# Side-chain choices for a minibinder against an L,D-TPase domain

A lone tryptophan sits in a loop of this binding site, among prolines, a phenylalanine and several charged residues. The target is an L,D-TPase catalytic domain-containing protein from Alphaproteobacteria, and the binder is a helical miniprotein of 83 residues.

Target sequence: MASHFIAFADGRFEGEGLSFRCALGKGGVKPAAEKREGDGASPLGRWPVRRVFFRPDRGAAPETDLPAIALRPADGWCDDAGAPNYNRLVTLPCRGSHERLWRDDRLYDLIVELGYNDNPPEPGKGSAIFLHIARAGYLPTEGCVALAEADLRAVLARLSAGSVVEIRA

Starting binder: NEYYRRLIRRVRNHLAQIGAFIEYPDEYGITPEQRARLQVLYAAAARQFADYLRYPVSMSEEELERLQRIYRAYERRLRRIRR

Co-folded model of the target and the binder:
């Protein structure tokens, strides 16, 4: 059966008998209808998991039933509300605003793609809502949900097609 | 049966990791010597696990433990090549 995890606004991350700490967006949580690109908020709701990207040069491949894709240096994520590829994986260089997924820090050594605003993306409603690795001290994100690496690997072991990450107040 | 599924996930994703290094060596800083060793490792691991990756099988706990040890040996070889 497909798993269900809940990220609470108070920084708890729970599901499948697991209980961890997480970080959320610096803008807090807000209804998905009110979320906008750049607001730093994590969108309330139930979001399907799609794929996991991993740094093949920085550790073991994740143990998961999700599609696991080796991250490449040229991988980017479009956050340009005016672009036809808004909120999609792109290959750099590309025209338009984007973030580079091949970071110098460890935050994106594992990235779980969440299905927020992706079917189809509505311009300006927000992009790049992931599960990723937390900063030291669980500092707030720009809207993503972040866990310690070991905890994220434990969650990944429970994820498959149809699994859900819920963000709840 | 869950132990078998976990092993298959590990093997599949391990092969994907090695495959990425072989396909895009310059992008990951893989030297031609490392790439040649990775190709040998990939071929050996792929052959070792071919039937298990293709067909679901029932196997004893002892067989699963043996395959897990073999898989971990391939994991160690990857780390050694990358060193």

All structures and binding effects here are inferred by computation, not measured. Each round swaps binder residues in the template, the best design so far.

## Round 1

Problem: Binder Arg10, in helix 1, forms a salt bridge with target Glu63. Binder Tyr28, in a loop, rests against target Pro56 and Trp102 and hydrogen-bonds to the Leu71 backbone. What follows from changing arginine 10 to threonine and tyrosine 28 to phenylalanine?

Solution: The variant ranks far lower and has no reliable placement. Losing the tyrosine's hydroxyl may matter, but neither swap is tested alone.

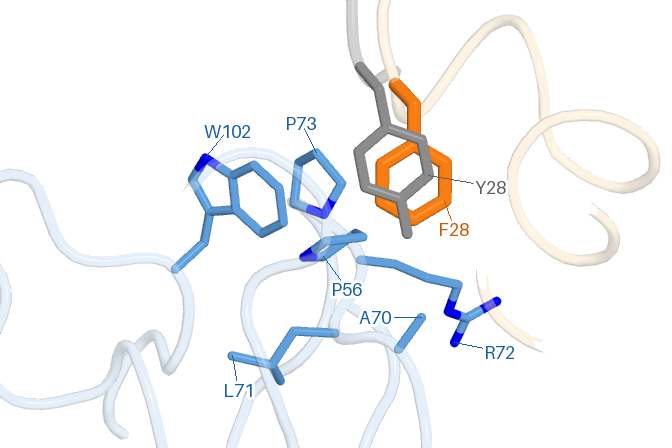
Tyrosine 28 to phenylalanine near target Pro56, Leu71 and Trp102, with the old side chain gray, the new orange and the target blue. The close-ups each come from a single predicted structure, whose polar contacts are dashed; only those that persist from model to model count as bonds in the text.

## Round 2

Problem: Binder loop residue Glu27 pairs with target Arg72 and touches Pro73. What does changing glutamate 27 to lysine do?

Solution: The swap is expected to reduce affinity greatly, and the binding geometry becomes uncertain. Repulsion from target Arg72 probably replaces attraction.

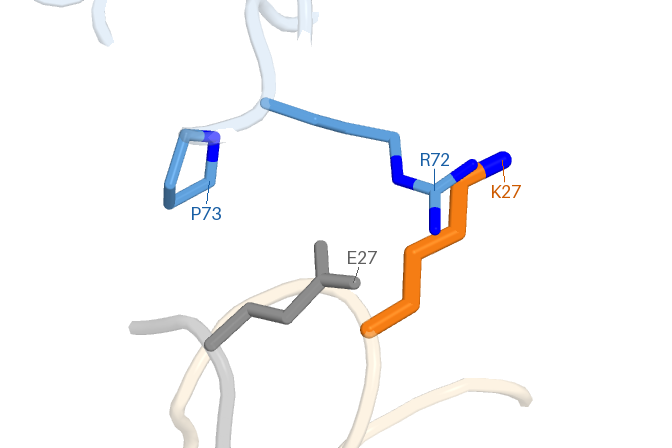
Glutamate 27 to lysine, overlaid on the template pose, near target Arg72 and Pro73.

## Round 3

Problem: Binder Ala16, in helix 1, makes no lasting target contact. Does changing alanine 16 to valine matter?

Solution: The modelled interface improves, and this becomes the template. Valine reaches Phe54 on a target strand, probably burying more nonpolar surface. Binder Asn13 also gains a hydrogen bond to the target's Thr64 backbone.

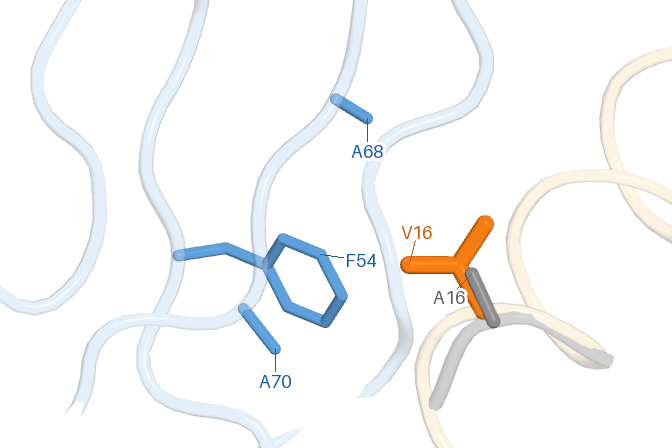
Alanine 16 to valine beside target Phe54, Ala68 and Ala70.

## Round 4

Problem: In the binder's loop, Tyr24 leans on target Arg72, while Tyr28 meets target Pro56, Trp102 and Leu71. What if we change tyrosine 24 to glutamine and tyrosine 28 to methionine?

Solution: The design ranks far worse. Both replacements still touch the target, but the hydrogen bond to Leu71 and binder Glu27's salt bridge disappear. Packing alone seems insufficient here.

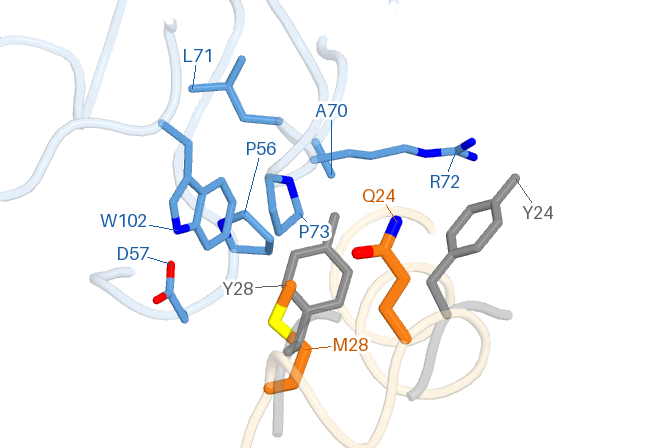
Tyrosine 24 to glutamine and tyrosine 28 to methionine near target Pro56, Arg72 and Trp102.

## Round 5

Problem: On helix 1, binder Arg9 lies along target Glu63 and Thr64 and pairs with Asp65. Binder Phe21 covers target Pro56 and Asp57. How do arginine 9 to proline and phenylalanine 21 to isoleucine fare?

Solution: The modelled interface deteriorates sharply. Both new residues only graze the target. Proline may distort the helix, and isoleucine may lack the ring's reach.

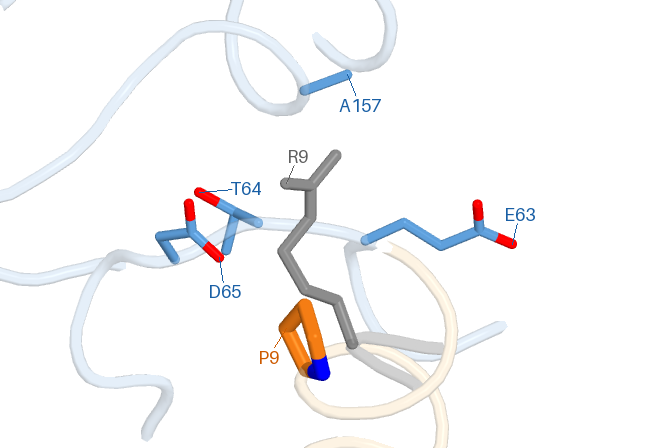
Arginine 9 to proline near target Glu63, Thr64 and Asp65.

## Round 6

Problem: Binder Leu7, in helix 1, has no regular target partner. What comes of changing leucine 7 to arginine?

Solution: The ranking is essentially unchanged, and the template stays. Arginine finds no partner either, which probably explains the indifference.

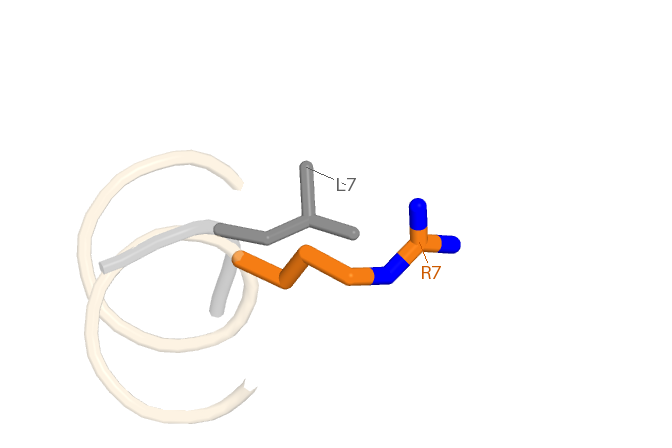
Leucine 7 to arginine, with no target residue close enough to draw.

## Round 7

Problem: Binder Arg6 pairs with target Glu63, while binder Leu7 stays clear. Binder Gln17, also in helix 1, touches target Phe54 and hydrogen-bonds to the backbone of Pro56, Gly59 and Ala61. What about arginine 6 to methionine, leucine 7 to tyrosine and glutamine 17 to aspartate?

Solution: This combination ranks far lower, without a dependable bound structure. Aspartate cannot donate glutamine's hydrogen bonds, a plausible cause that is not isolated here.

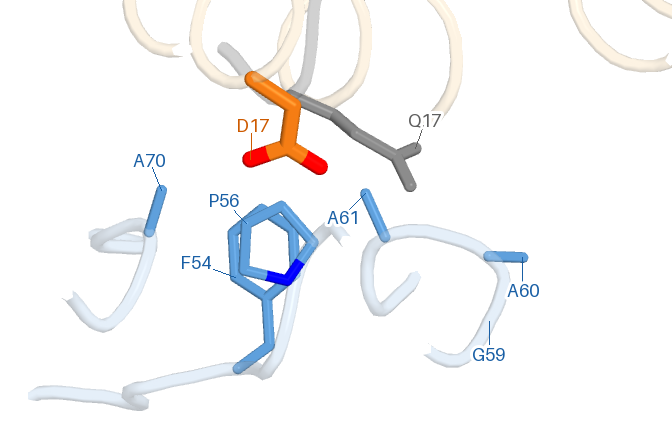
Glutamine 17 to aspartate, overlaid on the template pose, near target Pro56, Gly59 and Ala61.

## Round 8

Problem: Binder Ala20, in helix 1, brushes target Ala70, and binder Tyr24 rests on target Arg72. What happens with alanine 20 to phenylalanine and tyrosine 24 to methionine?

Solution: The modelled interaction gets much weaker, and the binder's position is unresolved. The new ring may crowd target Ala70, or the lost ring may be missed.

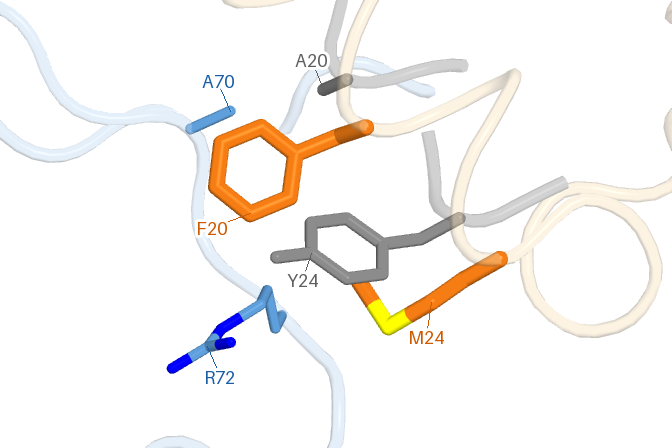
Alanine 20 to phenylalanine and tyrosine 24 to methionine near target Ala70 and Arg72.

## Round 9

Problem: Binder Arg10 and Glu27 form salt bridges with target Glu63 and Arg72, respectively. Where do arginine 10 to glycine and glutamate 27 to aspartate leave the design?

Solution: It ranks higher, and both swaps carry forward. Glycine hardly reaches Glu63, while aspartate keeps its salt bridge and the contact with target Pro73. The shorter acid may fit better, but the contacts do not explain the gain.

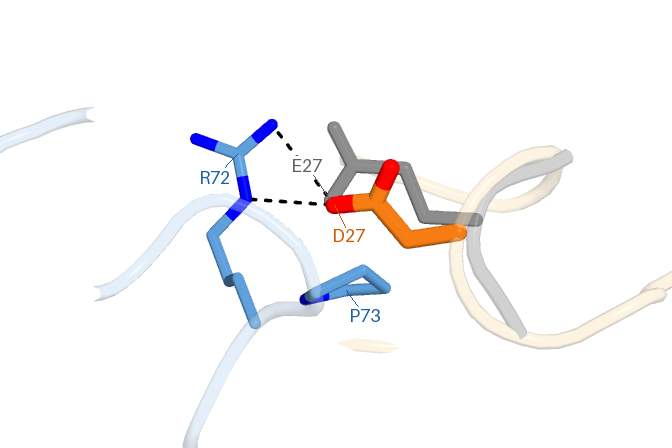
Glutamate 27 to aspartate beside target Arg72 and Pro73.

## Round 10

Problem: Binder Tyr3 in helix 1, and binder Glu65 and Tyr71 in helix 3, lack persistent target contacts. Does anything follow from tyrosine 3 to glutamate, glutamate 65 to arginine and tyrosine 71 to phenylalanine?

Solution: Together they are expected to enhance affinity, and all join the template. The phenylalanine skims target Glu63, and binder Arg6 now nestles against that glutamate. These small shifts leave the cause unclear.

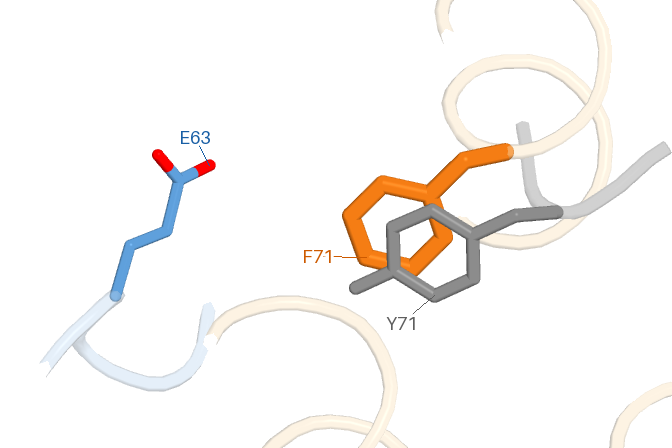
Tyrosine 71 to phenylalanine near target Glu63.

## Round 11

Problem: Binder Arg6 contacts target Glu63 and Ala157, near the similarly charged Arg158. Binder Asn13, in helix 1, hydrogen-bonds to the target backbone at Pro62 and Thr64. What do arginine 6 to histidine and asparagine 13 to tyrosine bring?

Solution: The variant ranks far worse and cannot be placed reliably. Tyrosine may be too bulky beside that backbone, and histidine probably forfeits the attraction to Glu63.

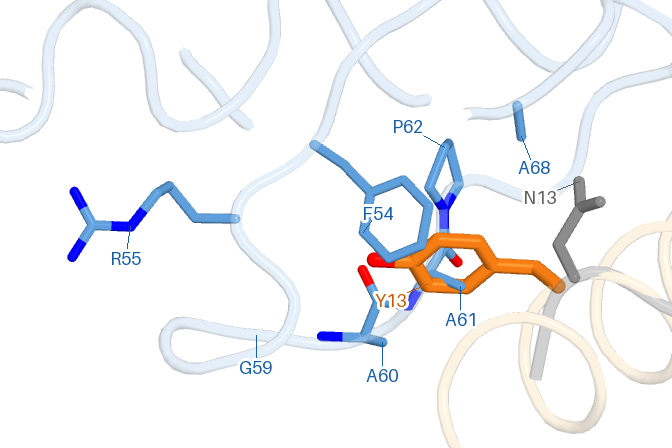
Asparagine 13 to tyrosine, overlaid on the template pose, near target Ala61, Pro62 and Ala68.

## Round 12

Problem: Binder Arg9 pairs with target Asp65, binder Asn13 holds the target backbone, and binder Arg82, in helix 3, hydrogen-bonds to target Asp57's backbone. What if we change arginine 9 to threonine, asparagine 13 to leucine and arginine 82 to valine?

Solution: The modelled interaction gets weaker. Threonine hydrogen-bonds to Asp65, leucine touches target Pro62 and Ala68, and valine loses contact. The asparagine's missing backbone bonds are a likely cost.

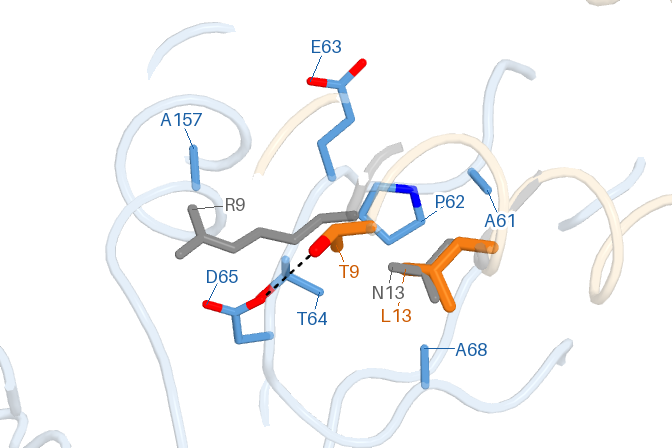
Arginine 9 to threonine and asparagine 13 to leucine near target Pro62, Asp65 and Ala68.

## Round 13

Problem: Binder Arg9 spans target Glu63 to Asp65 and bonds to the Ala157 backbone. Binder Ala45, in helix 2, has no stable target contact. How do arginine 9 to alanine and alanine 45 to valine fare?

Solution: The design ranks better and becomes the template. The new alanine touches only target Thr64, and valine stays off the interface. Contacts do not account for this, though either swap might steady the binder's fold.

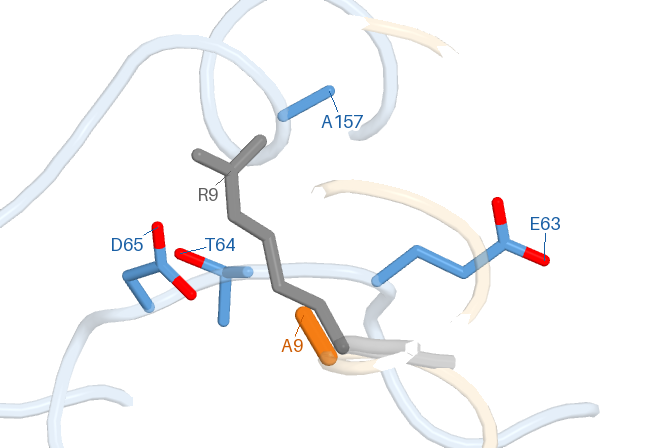
Arginine 9 to alanine near target Glu63, Thr64, Asp65 and Ala157.

## Round 14

Problem: Binder Asp27 pairs with target Arg72, while binder Glu75, in helix 3, sits near another acid, target Glu63. What results from aspartate 27 to tyrosine and glutamate 75 to leucine?

Solution: The modelled interface deteriorates greatly. Tyrosine lies against target Arg72 and Pro73, and leucine reaches target Ala60. Losing the salt bridge probably outweighs any relief from repulsion.

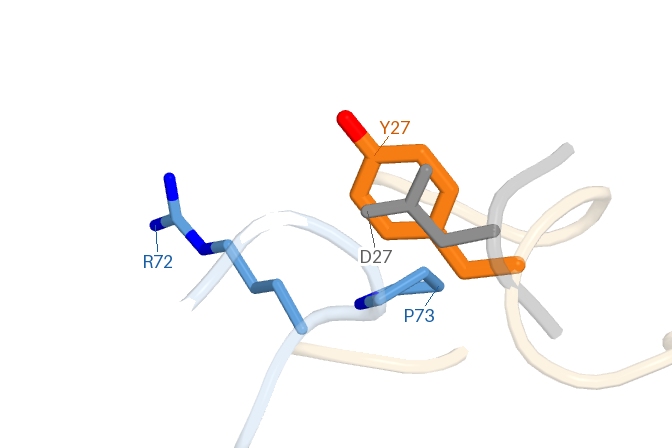
Aspartate 27 to tyrosine beside target Arg72 and Pro73.

## Round 15

Problem: Binder Val16 touches target Phe54, and binder Arg82 holds target Asp57. What about valine 16 to isoleucine with arginine 82 to methionine?

Solution: The variant ranks about level, so the template stands. Isoleucine adds contact with target Ala68, while methionine lets go of Asp57. The effects may cancel, or both may be small.

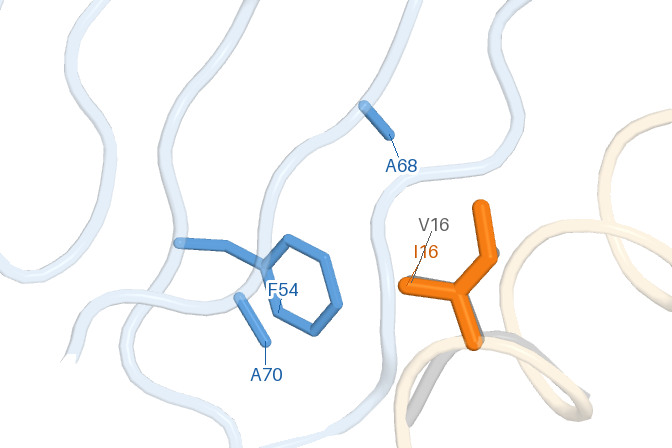
Valine 16 to isoleucine beside target Phe54, Ala68 and Ala70.

## Round 16

Problem: On helix 1, binder Arg12 grazes target Asp65, and binder Phe21 covers target Pro56 and Asp57. What follows from arginine 12 to glutamate and phenylalanine 21 to histidine?

Solution: The pair is expected to reduce affinity sharply, leaving no trustworthy pose. Glutamate may repel Asp65, and the more polar histidine may suit the proline poorly.

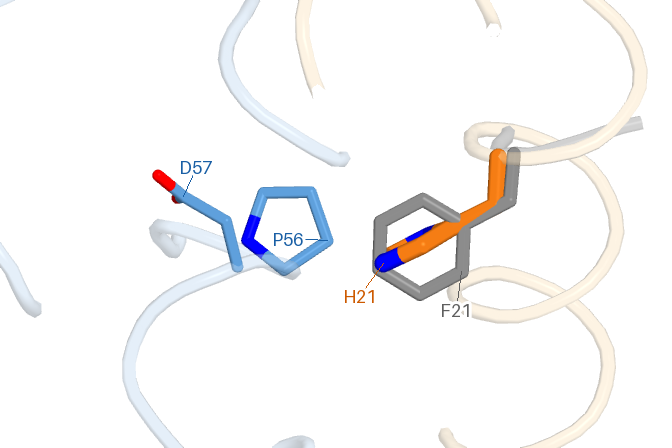
Phenylalanine 21 to histidine, overlaid on the template pose, near target Pro56 and Asp57.

## Round 17

Problem: Binder Asn13 and Gln17 hydrogen-bond to the target backbone, and binder Asp27 pairs with target Arg72. What happens with asparagine 13 to phenylalanine, glutamine 17 to phenylalanine and aspartate 27 to threonine?

Solution: The result ranks far lower, with its placement in doubt. The rings cannot make those hydrogen bonds and threonine lacks a charge, so any of the swaps could contribute.

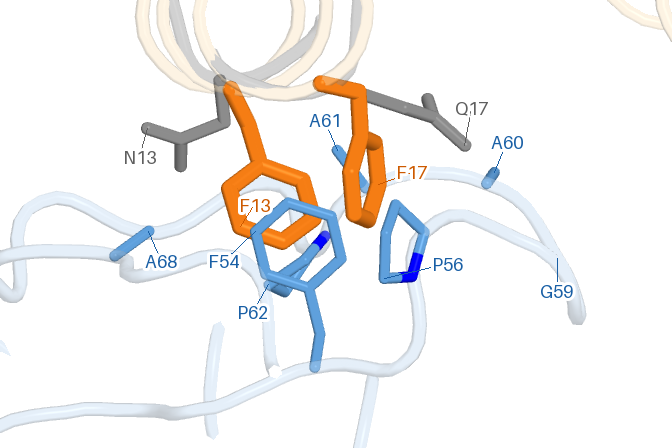
Asparagine 13 and glutamine 17 to phenylalanine, overlaid on the template pose, near target Phe54, Pro56 and Pro62.

## Round 18

Problem: Binder Ala9 touches target Thr64, binder Asn13 bonds to target Pro62 and Thr64, and binder Glu75 lies near target Glu63. How do alanine 9 to leucine, asparagine 13 to serine and glutamate 75 to aspartate fare?

Solution: The design ranks worse. Leucine spreads across target Glu63 to Asp65, serine bonds to the target's Ala61 backbone instead, and aspartate makes no lasting contact. Serine may be too short to stand in for asparagine.

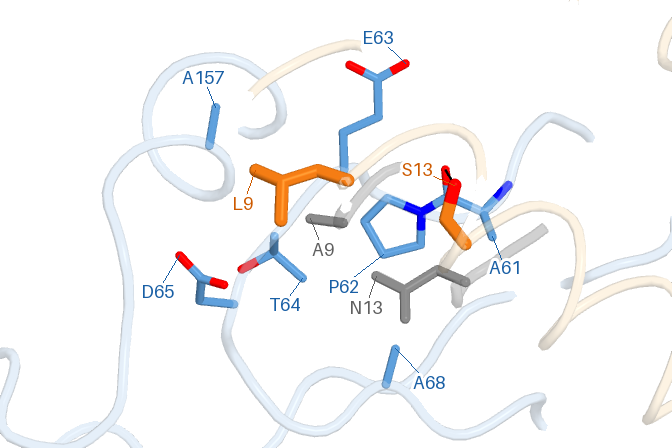
Asparagine 13 to serine and alanine 9 to leucine near target Ala61, Pro62 and Thr64.

## What the target wants

The best design is the template from round 13, which ranks far higher than the start and carries the swaps of rounds 3, 9, 10 and 13.

Final binder: NEEYRRLIAGVRNHLVQIGAFIEYPDDYGITPEQRARLQVLYAAVARQFADYLRYPVSMSEEELRRLQRIFRAYERRLRRIRR

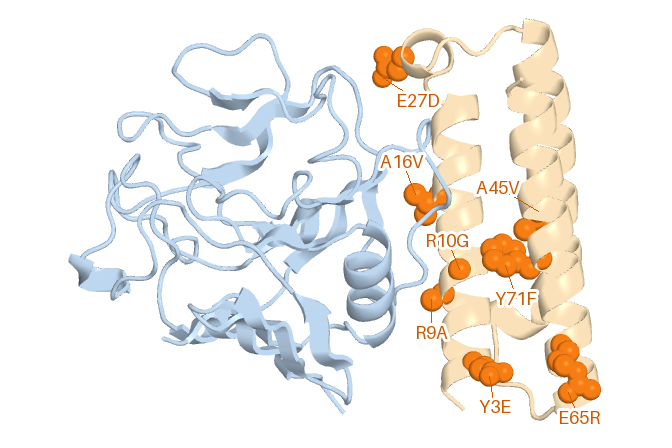
The final complex, with the target pale blue, the binder pale orange and side chains that differ from the start as orange spheres.

The predictions favor amides at binder positions 13 and 17, where they hydrogen-bond to the target's loop backbone between Pro56 and Thr64. At position 16 they favor a branched nonpolar residue against target Phe54, and at 27 an acid facing target Arg72. Only these last two preferences are supported by single swaps.

Combined swaps suggest keeping aromatic rings at binder Phe21, Tyr24 and Tyr28, which cover target Pro56, Arg72 and Trp102, along with the tyrosine hydroxyl that can reach the Leu71 backbone. Binder Arg6 seems worth keeping opposite target Glu63, whereas positions 9 and 10 can be small and forgo their salt bridges.

The predictions disfavor a positive charge at binder position 27 and, less certainly, a neutral residue there, proline at 9, and bulky rings at 13, 17 or 20.